# A helical minibinder against a GyrI-like domain

A methionine projects from one helix of this target, offering a flexible, greasy side chain for a binder to close around. The target is a GyrI-like domain-containing protein from Entomomonas, and the methionine borders a site built from helices, strands and loops. All the complexes here are models, and every binding outcome is a prediction drawn from them, with nothing measured.

Target sequence: MSFQFTVVELPEIQVAGITVDTDMEKAMIDCPALWHTFAPRICSELADCVEISKTGDSYGISKMIDENRFTYWAAVQITQINTLPADFKTMTIPAGLYVKAQVPNLDMLGEALTAMYMQWPQSQTEYQLDMQGVSLERYEHNWQPNDPLEIFAAVIKQS

Starting binder, 84 residues: MKFTKEDLENEKEFLELLREVQELIKEFERYKDTDKEKAKEIYNRIEEVVEKMNEVIKKSKVLKKAASVYFYAIGRLIDKAKNK

In silico complex, binder last:
Amino acid sequence: MSFQFTVVELPEIQVAGITVDTDMEKAMIDCPALWHTFAPRICSELADCVEISKTGDSYGISKMIDENRFTYWAAVQITQINTLPADFKTMTIPAGLYVKAQVPNLDMLGEALTAMYMQWPQSQTEYQLDMQGVSLERYEHNWQPNDPLEIFAAVIKQS
Amino acid sequence: MKFTKEDLENEKEFLELLREVQELIKEFERYKDTDKEKAKEIYNRIEEVVEKMNEVIKKSKVLKKAASVYFYAIGRLIDKAKNK
């Protein structure tokens, strides 16, 4: 299957959620577990403390700490913070250029990521991956594993 | 980004391992409720393939950058297989 890659300009996106610092050996356990902890708390706790965006989009966010470790976020897009429960955090997804792909379902995510990171950079000359940037997954409200999702990687325009 | 010949070989090996683990996850889902012993053997094999993927990732800056999303994807597929 061939994926369609589009470079888009994203605005700043405010999110609230929870995090885990993890590594390559633990991530396949830690990251899904983070979502299992977070998702029920969106309505039961967070919604009373922040204004969740109209679409209710959720984000998986990956940011490298060092060579082998990264911080992973399970988060929902917000438009306002009134208060924040002690174990919740916020961040701003940076405005800028991102390559985006739609992924038809969770089964295709591995192939889509490989194409985005290993194949797309070689298929064009206008952009390169921003190795200092974040990696994003965007999920619609009430997303299920057989639903489509979007993936994003920060890019820099080549001079 | 500029890729070396070694980078392309590492990508190929990683993709083969990724496809193998995805097939194993599907097999795990098939047997998890009908053959507990076979499901355990398949899960052990998944762990072995993931260890090999980690070795390949160490060789590539681009794979390291993407690794959180790769292993998150694998973890979500395993979670889906266990709960659906």

The binder's third helix supplies most of the interface. Its F71, I74 and I78 gather around that methionine, target M28, along with V50 from the second helix. The first helix lies against the target's stretch from D107 to M118. Each variant is compared with the parent sequence, meaning the best design up to that point.

## 1. Y72N

With Y72N, predicted affinity for the target is about the same. Binder Y72, on the third helix, rests against target C31, P32, W35, E137 and Y139, and hydrogen bonds to Y139. The smaller asparagine keeps only C31 from that set of packing partners, but reaches the target's own Y72 and hydrogen bonds to it and to E137. Binder R76 picks up a hydrogen bond to Y139. The new polar contacts plausibly offset the lost ring here, and the parent sequence stays as it is.

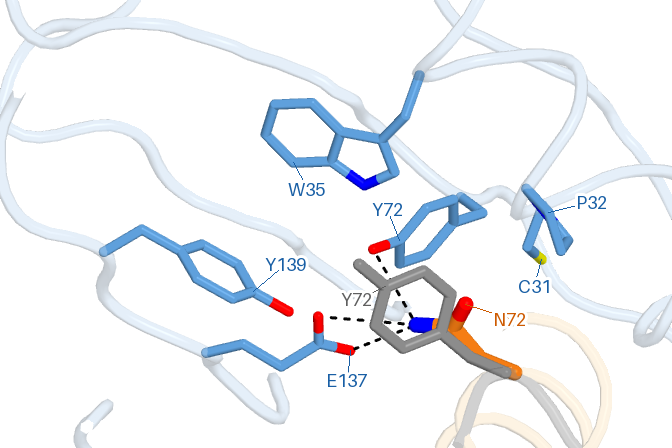
Binder Y72N beside target C31, P32, W35, Y72, E137 and Y139, with the old side chain gray, the new one orange and target residues blue. Each close-up shows one of several predicted models, with close polar atoms joined by dashes; the text follows the consensus of the predictions, so the two can differ.

## 2. R19K+R76V

In the R19K+R76V variant, the interaction with the target is predicted to weaken. In the parent, R19 on the first helix forms a salt bridge with target E111, and R76 on the third lies against target P32 and L106. Lysine keeps the charge with less reach, while valine gives up both charge and length. The variant has no reliable modelled placement, so I cannot say which mutation is responsible. Both are dropped.

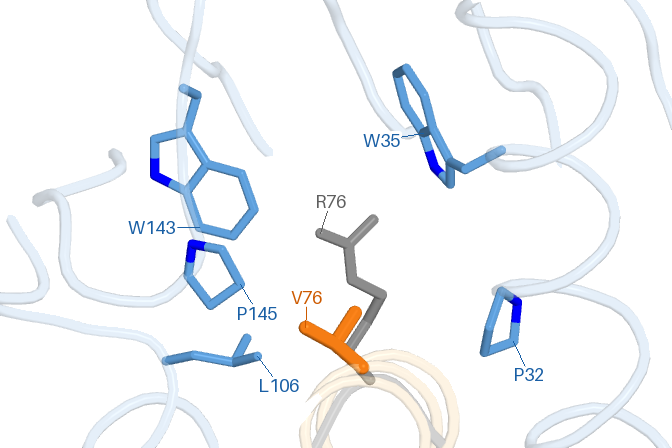
R76V near target P32, W35, L106, W143 and P145, with the variant laid onto the earlier design's pose.

## 3. Y70M+Y72F

Following Y70M+Y72F, the complex is predicted to be less stable. Binder Y70 sits against target L113 and T114, and binder Y72 uses its hydroxyl to bond to target Y139. Methionine removes the first ring, and phenylalanine keeps the second without its hydroxyl. Either loss could matter, but the model settles on no convincing arrangement from which to read new contacts. The parent is retained.

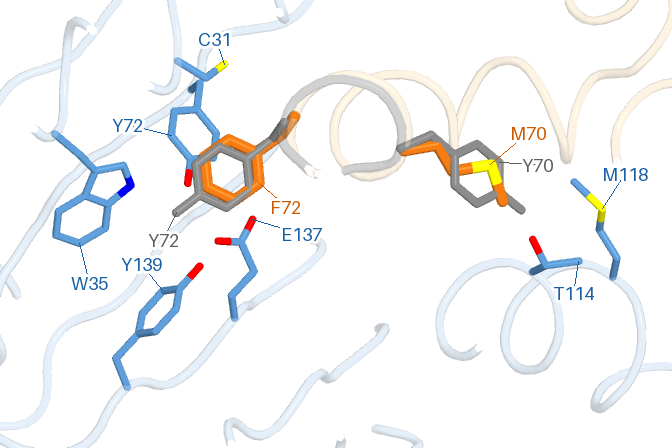
Y72F and Y70M with target C31, W35, Y72, T114, M118, E137 and Y139.

## 4. V69S

V69S brings a large improvement in predicted affinity. Binder V69, on the third helix, touches target L113 and E137, which puts a purely hydrocarbon side chain against a carboxylate on one of the target's strands. Serine keeps both contacts and adds a hydrogen bond to E137.

The likely explanation is that a carboxylate covered by a binder loses access to water and needs a replacement partner, which a small hydroxyl can supply without crowding. Elsewhere, binder A67 gains contact with target F70 and binder L18 with target E111, although binder E55 comes close to the like charge of target E25. V69S is carried into the parent sequence.

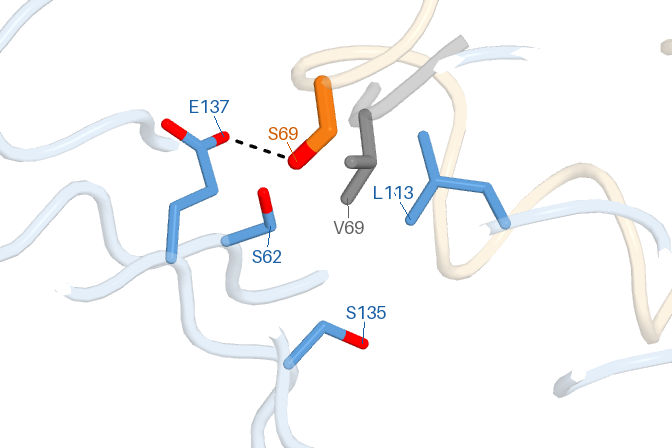
V69S among target S62, L113, S135 and E137.

## 5. K65E+A66V

In the K65E+A66V variant, the predicted interaction is much weaker. Binder K65, early in the third helix, lies along target Y117 and M131 and hydrogen bonds to the backbone of M131 and G133, while its own backbone bonds to target S135. Binder A66 fits against target L113 and Y117.

The variant docks differently, with E65 only grazing target P32 and V66 against target M28. Glutamate cannot donate hydrogen bonds to backbone carbonyls, and a branched valine may crowd the alanine's space. Either could displace the helix, and neither is kept.

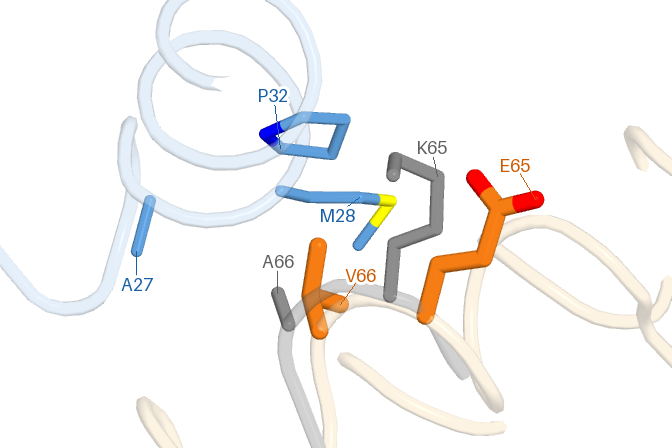
K65E and A66V near target A27, M28 and P32, with the old binder laid onto the new pose.

## 6. E11G+V62L

Following E11G+V62L, the modelled complex is more stable. Binder E11, on the first helix, lies against target T114 and M118 and hydrogen bonds to Q119, whereas glycine hardly reaches M118. On the third helix, binder V62 touches target Y117, M118 and M131, and leucine keeps the two methionines.

More contact is evidently not the explanation. Leucine generally suits a helix better than valine, and removing glutamate may spare the cost of covering a charge beside M118, but these are inferences and the mutations are not separated. The close approach of binder E55 to target E25 also disappears. Both mutations join V69S in the parent sequence.

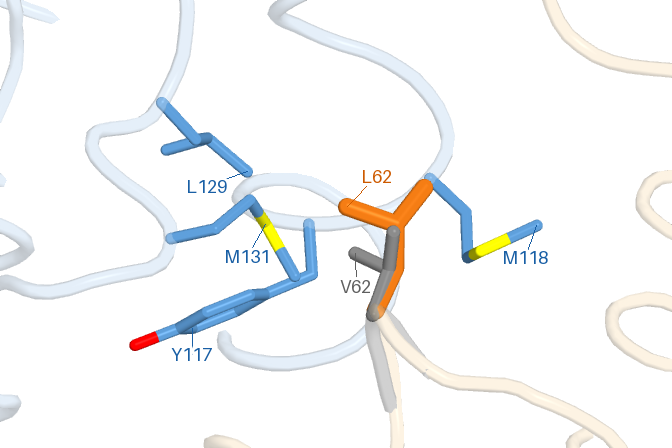
V62L beside target Y117, M118, L129 and M131.

## 7. Q22W+F71Y

Q22W+F71Y sharply lowers predicted affinity. Binder Q22, on the first helix, hydrogen bonds to the backbone of target D107. Tryptophan loses that bond and spreads over target D107, M108, G110 and E111. Binder F71 rests on target A27 and M28, and tyrosine adds M24, while binder K65 loses its bond to the M131 backbone.

The added surface does not pay off. A bulky indole among acidic residues could be at fault, as could a hydroxyl in a greasy patch. The pair is discarded.

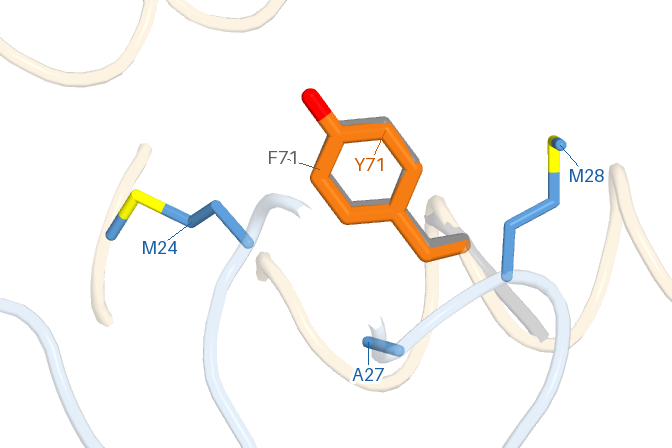
F71Y against target M24, A27 and M28.

## 8. F71M

In the F71M variant, the interaction is predicted to be weaker. Methionine touches the same target residues as phenylalanine, A27 and M28, so the local contacts do not explain the result. Farther along the helix, binder K64 leaves target M24, and K65 loses hydrogen bonds to target M131 and S135. My reading is that the rigid ring helps seat the helix in a way a flexible chain does not. F71 stays.

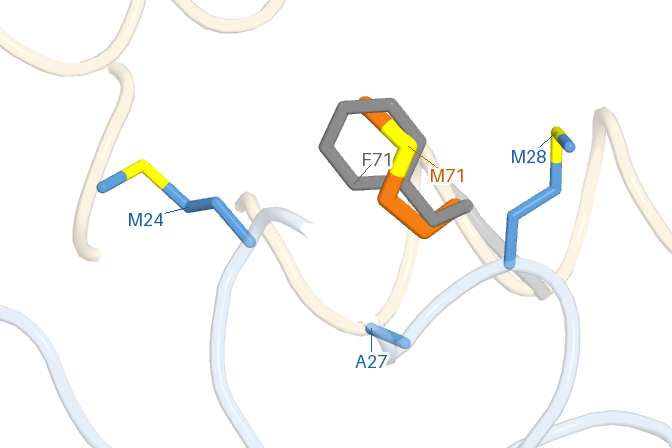
F71M beside target M24, A27 and M28.

## 9. Q22K+A73G

Following Q22K+A73G, the complex is predicted to be about equally stable. Binder K22 keeps the glutamine's hydrogen bond to the target D107 backbone and adds salt bridges to D107 and E111. However, binder R19 loses its own bridge to E111, so the lysine partly takes over an existing job. On the third helix, replacing A73 with glycine removes the methyl against target L109, leaving only marginal contact with L106 and L109. Gains and losses may cancel, and the parent is unchanged.

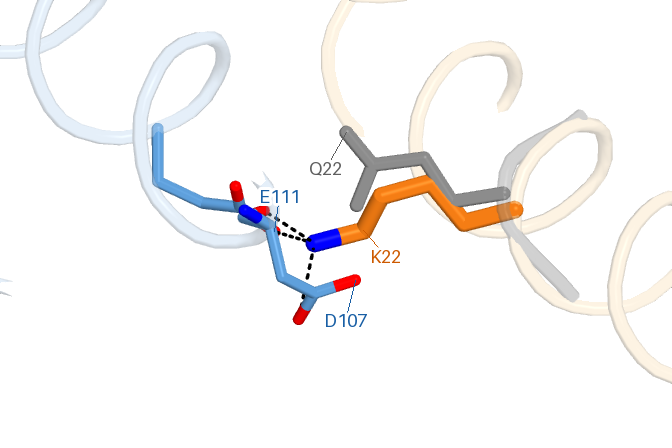
Q22K with target D107 and E111.

## 10. Q22K+Y72N

With Q22K+Y72N, predicted affinity falls. Binder K22 again bridges to target D107 and E111 as R19 lets go. Binder N72 gives up the ring's contacts with target P32 and W35 and bonds to target Y72 and E137, while binder R76 reaches W35 and Y139. Binder K64 and K65 lose hydrogen bonds to target E67 and S135, respectively.

Y72N was neutral in the starting design, but this parent already has S69 serving E137, so another donor may be worth less. With Q22K also present, that remains a guess. Neither mutation is adopted.

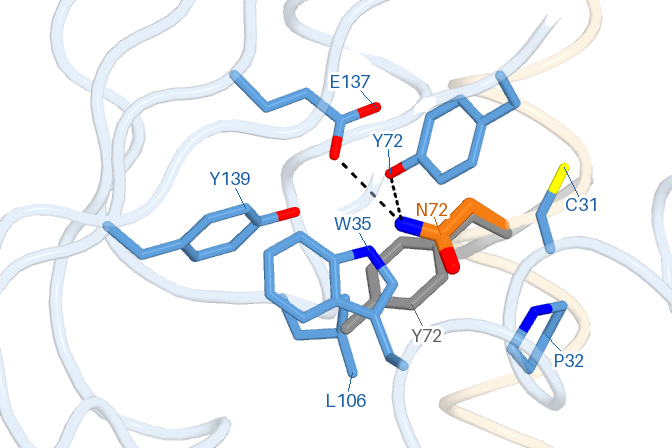
Binder Y72N among target C31, P32, W35, Y72, L106, E137 and Y139.

## 11. K65M

In the K65M variant, the predicted interaction is essentially preserved. Methionine covers target Y117 and M131 as lysine does, and the backbone hydrogen bond to target S135 survives. The side-chain bonds to the backbone of M131 and G133 are lost at little apparent cost.

This suggests that a long, largely nonpolar side chain is enough here. It also means that loss of the lysine's amino group alone is unlikely to explain K65E+A66V. With no clear gain, the parent keeps K65.

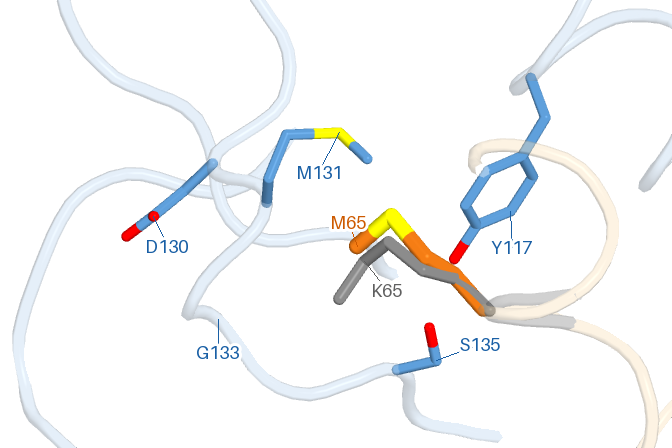
K65M near target Y117, D130, M131, G133 and S135.

## 12. F71M+Y72N

Following F71M+Y72N, the modelled complex is far less stable. Binder M71 now touches only target A27, having lost M28. Binder N72 makes its bonds to target Y72 and E137 but leaves P32 and W35. Binder A67 also loses target F70, and K64 and K65 lose hydrogen bonds to E67 and S135.

The drop exceeds that of F71M alone. Removing adjacent rings probably leaves too little bulk against the target helix running from A27 to W35. The variant is set aside.

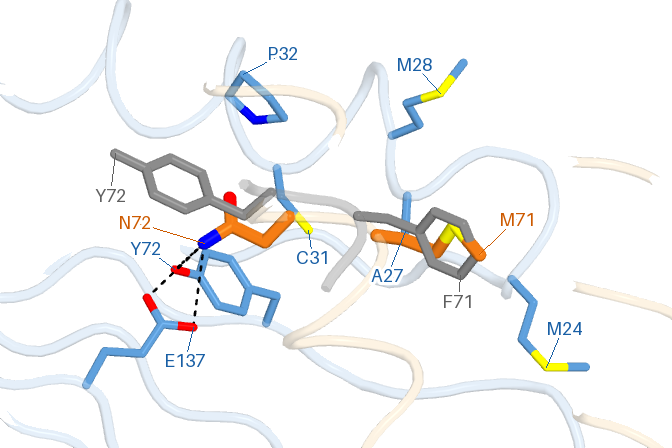
Binder Y72N and F71M with target M24, A27, M28, C31, P32, Y72 and E137.

## 13. L63Q+Y72F

L63Q+Y72F greatly reduces predicted affinity. Binder Q63, early in the third helix, still touches target M118, but presents a polar amide where leucine offered hydrocarbon. Its neighbor L62 loses M118, and K65 loses bonds to target M131 and S135. Binder F72 keeps the tyrosine's packing on target C31, P32 and W35 and adds Y139.

The lost contacts cluster near position 63, which makes me suspect the glutamine. Still, Y72F also appears in an earlier weakened variant and cannot be cleared. Both are left out.

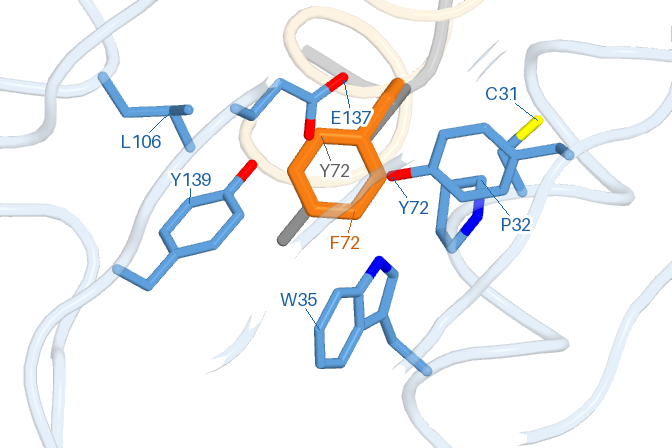
Binder Y72F beside target C31, P32, W35, Y72, L106, E137 and Y139.

## 14. Y70Q

In the Y70Q variant, the interaction is predicted to be much weaker. Binder Y70 lies over target G110 and L113 and hydrogen bonds to both the side chain and backbone of T114. Glutamine keeps the packing partners and the T114 side-chain bond, and moves its backbone bond to G110. Binder N54 and K64 both lose target M24.

Similar contacts thus conceal a large difference. Glycine leaves an open patch on a helix, which a flat ring probably fills better than a slender amide. Y70 is retained.

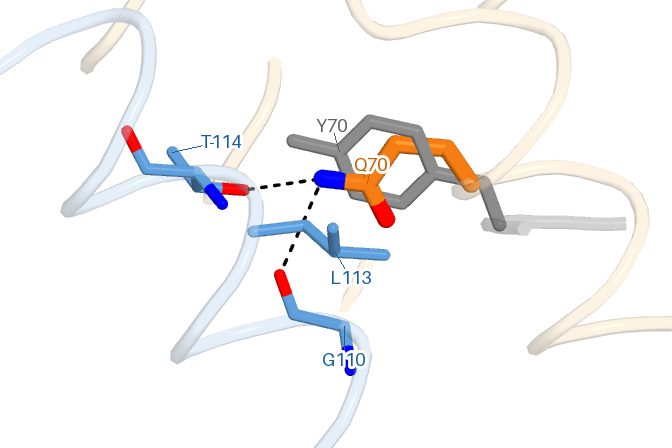
Y70Q against target G110, L113 and T114.

## 15. Y70R

Following Y70R, the predicted complex is far less stable, and no dependable docked arrangement emerges. Arginine has the length and hydrogen-bond donors to reach target T114, but would bring a charge onto the G110 and L113 surface that tyrosine covers. Together with Y70Q, this suggests that hydrogen bonding cannot replace the aromatic ring. The parent again stands.

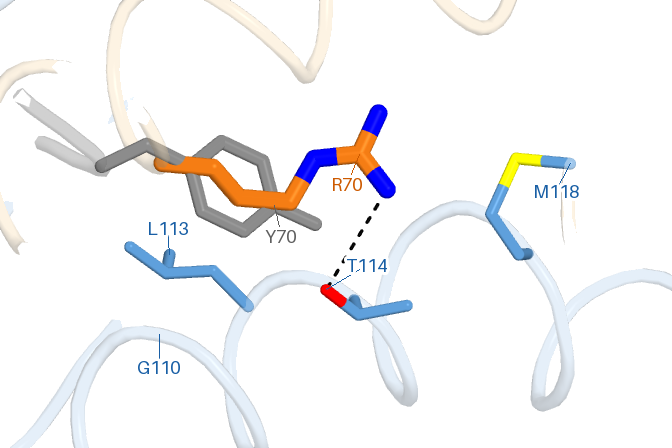
Y70R near target G110, L113, T114 and M118.

## 16. L77F

With L77F, predicted affinity drops steeply. Binder L77, late in the third helix, sits against target L106 and D107. Phenylalanine is also hydrophobic, but larger and flatter, and may not fit that space. The model cannot place this variant with any assurance, so a clash is only an inference. L77 is kept.

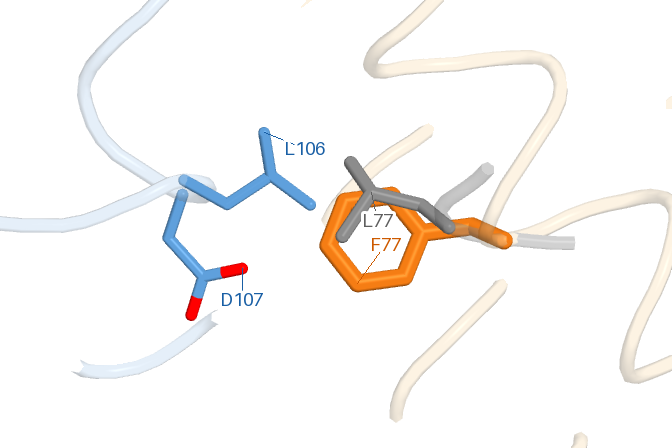
L77F beside target L106 and D107.

## The final design

The best design is the one from variant 6, carrying E11G+V62L+V69S. It is predicted to bind far better than the starting binder, and its modelled interface is well defined.

Final sequence: MKFTKEDLENGKEFLELLREVQELIKEFERYKDTDKEKAKEIYNRIEEVVEKMNEVIKKSKLLKKAASSYFYAIGRLIDKAKNK

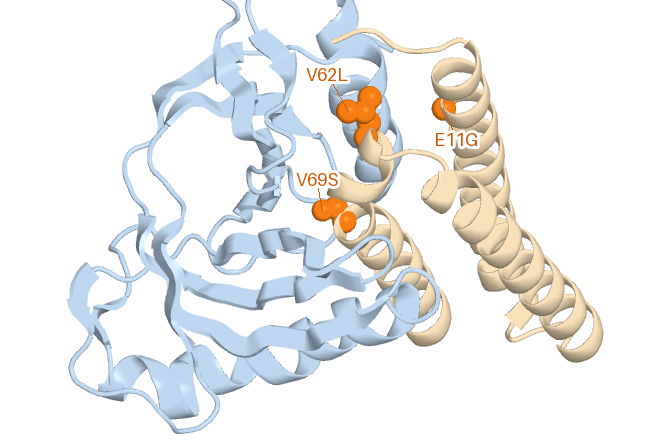
The whole final complex, with the target pale blue, the binder pale orange and the side chains that differ from the start as orange spheres.

## What this target wants

The predictions favor a helix that combines close hydrophobic packing with a well-placed hydroxyl. The clearest gain comes from serine at binder position 69, bonded to target E137. Beside it, the models prefer tyrosine at 70 over target G110, L113 and T114, phenylalanine at 71 against A27 and M28, and leucine at 77 against L106. Tyrosine at 72, facing target C31, P32 and W35, is the safer choice, although asparagine is tolerated in the starting background.

Near target Y117, M118 and M131, the favored binder has leucines at 62 and 63, alanine at 66, and lysine or methionine at 65. Leucine 62 is supported only together with glycine 11, and the case for 63 and 66 also rests on paired mutations.

The predictions argue against glutamine or arginine at 70, methionine at 71, phenylalanine at 77, and especially removing the rings at 71 and 72 together. Added bulk or extra salt bridges at binder position 22 bring no predicted gain in the combinations tried.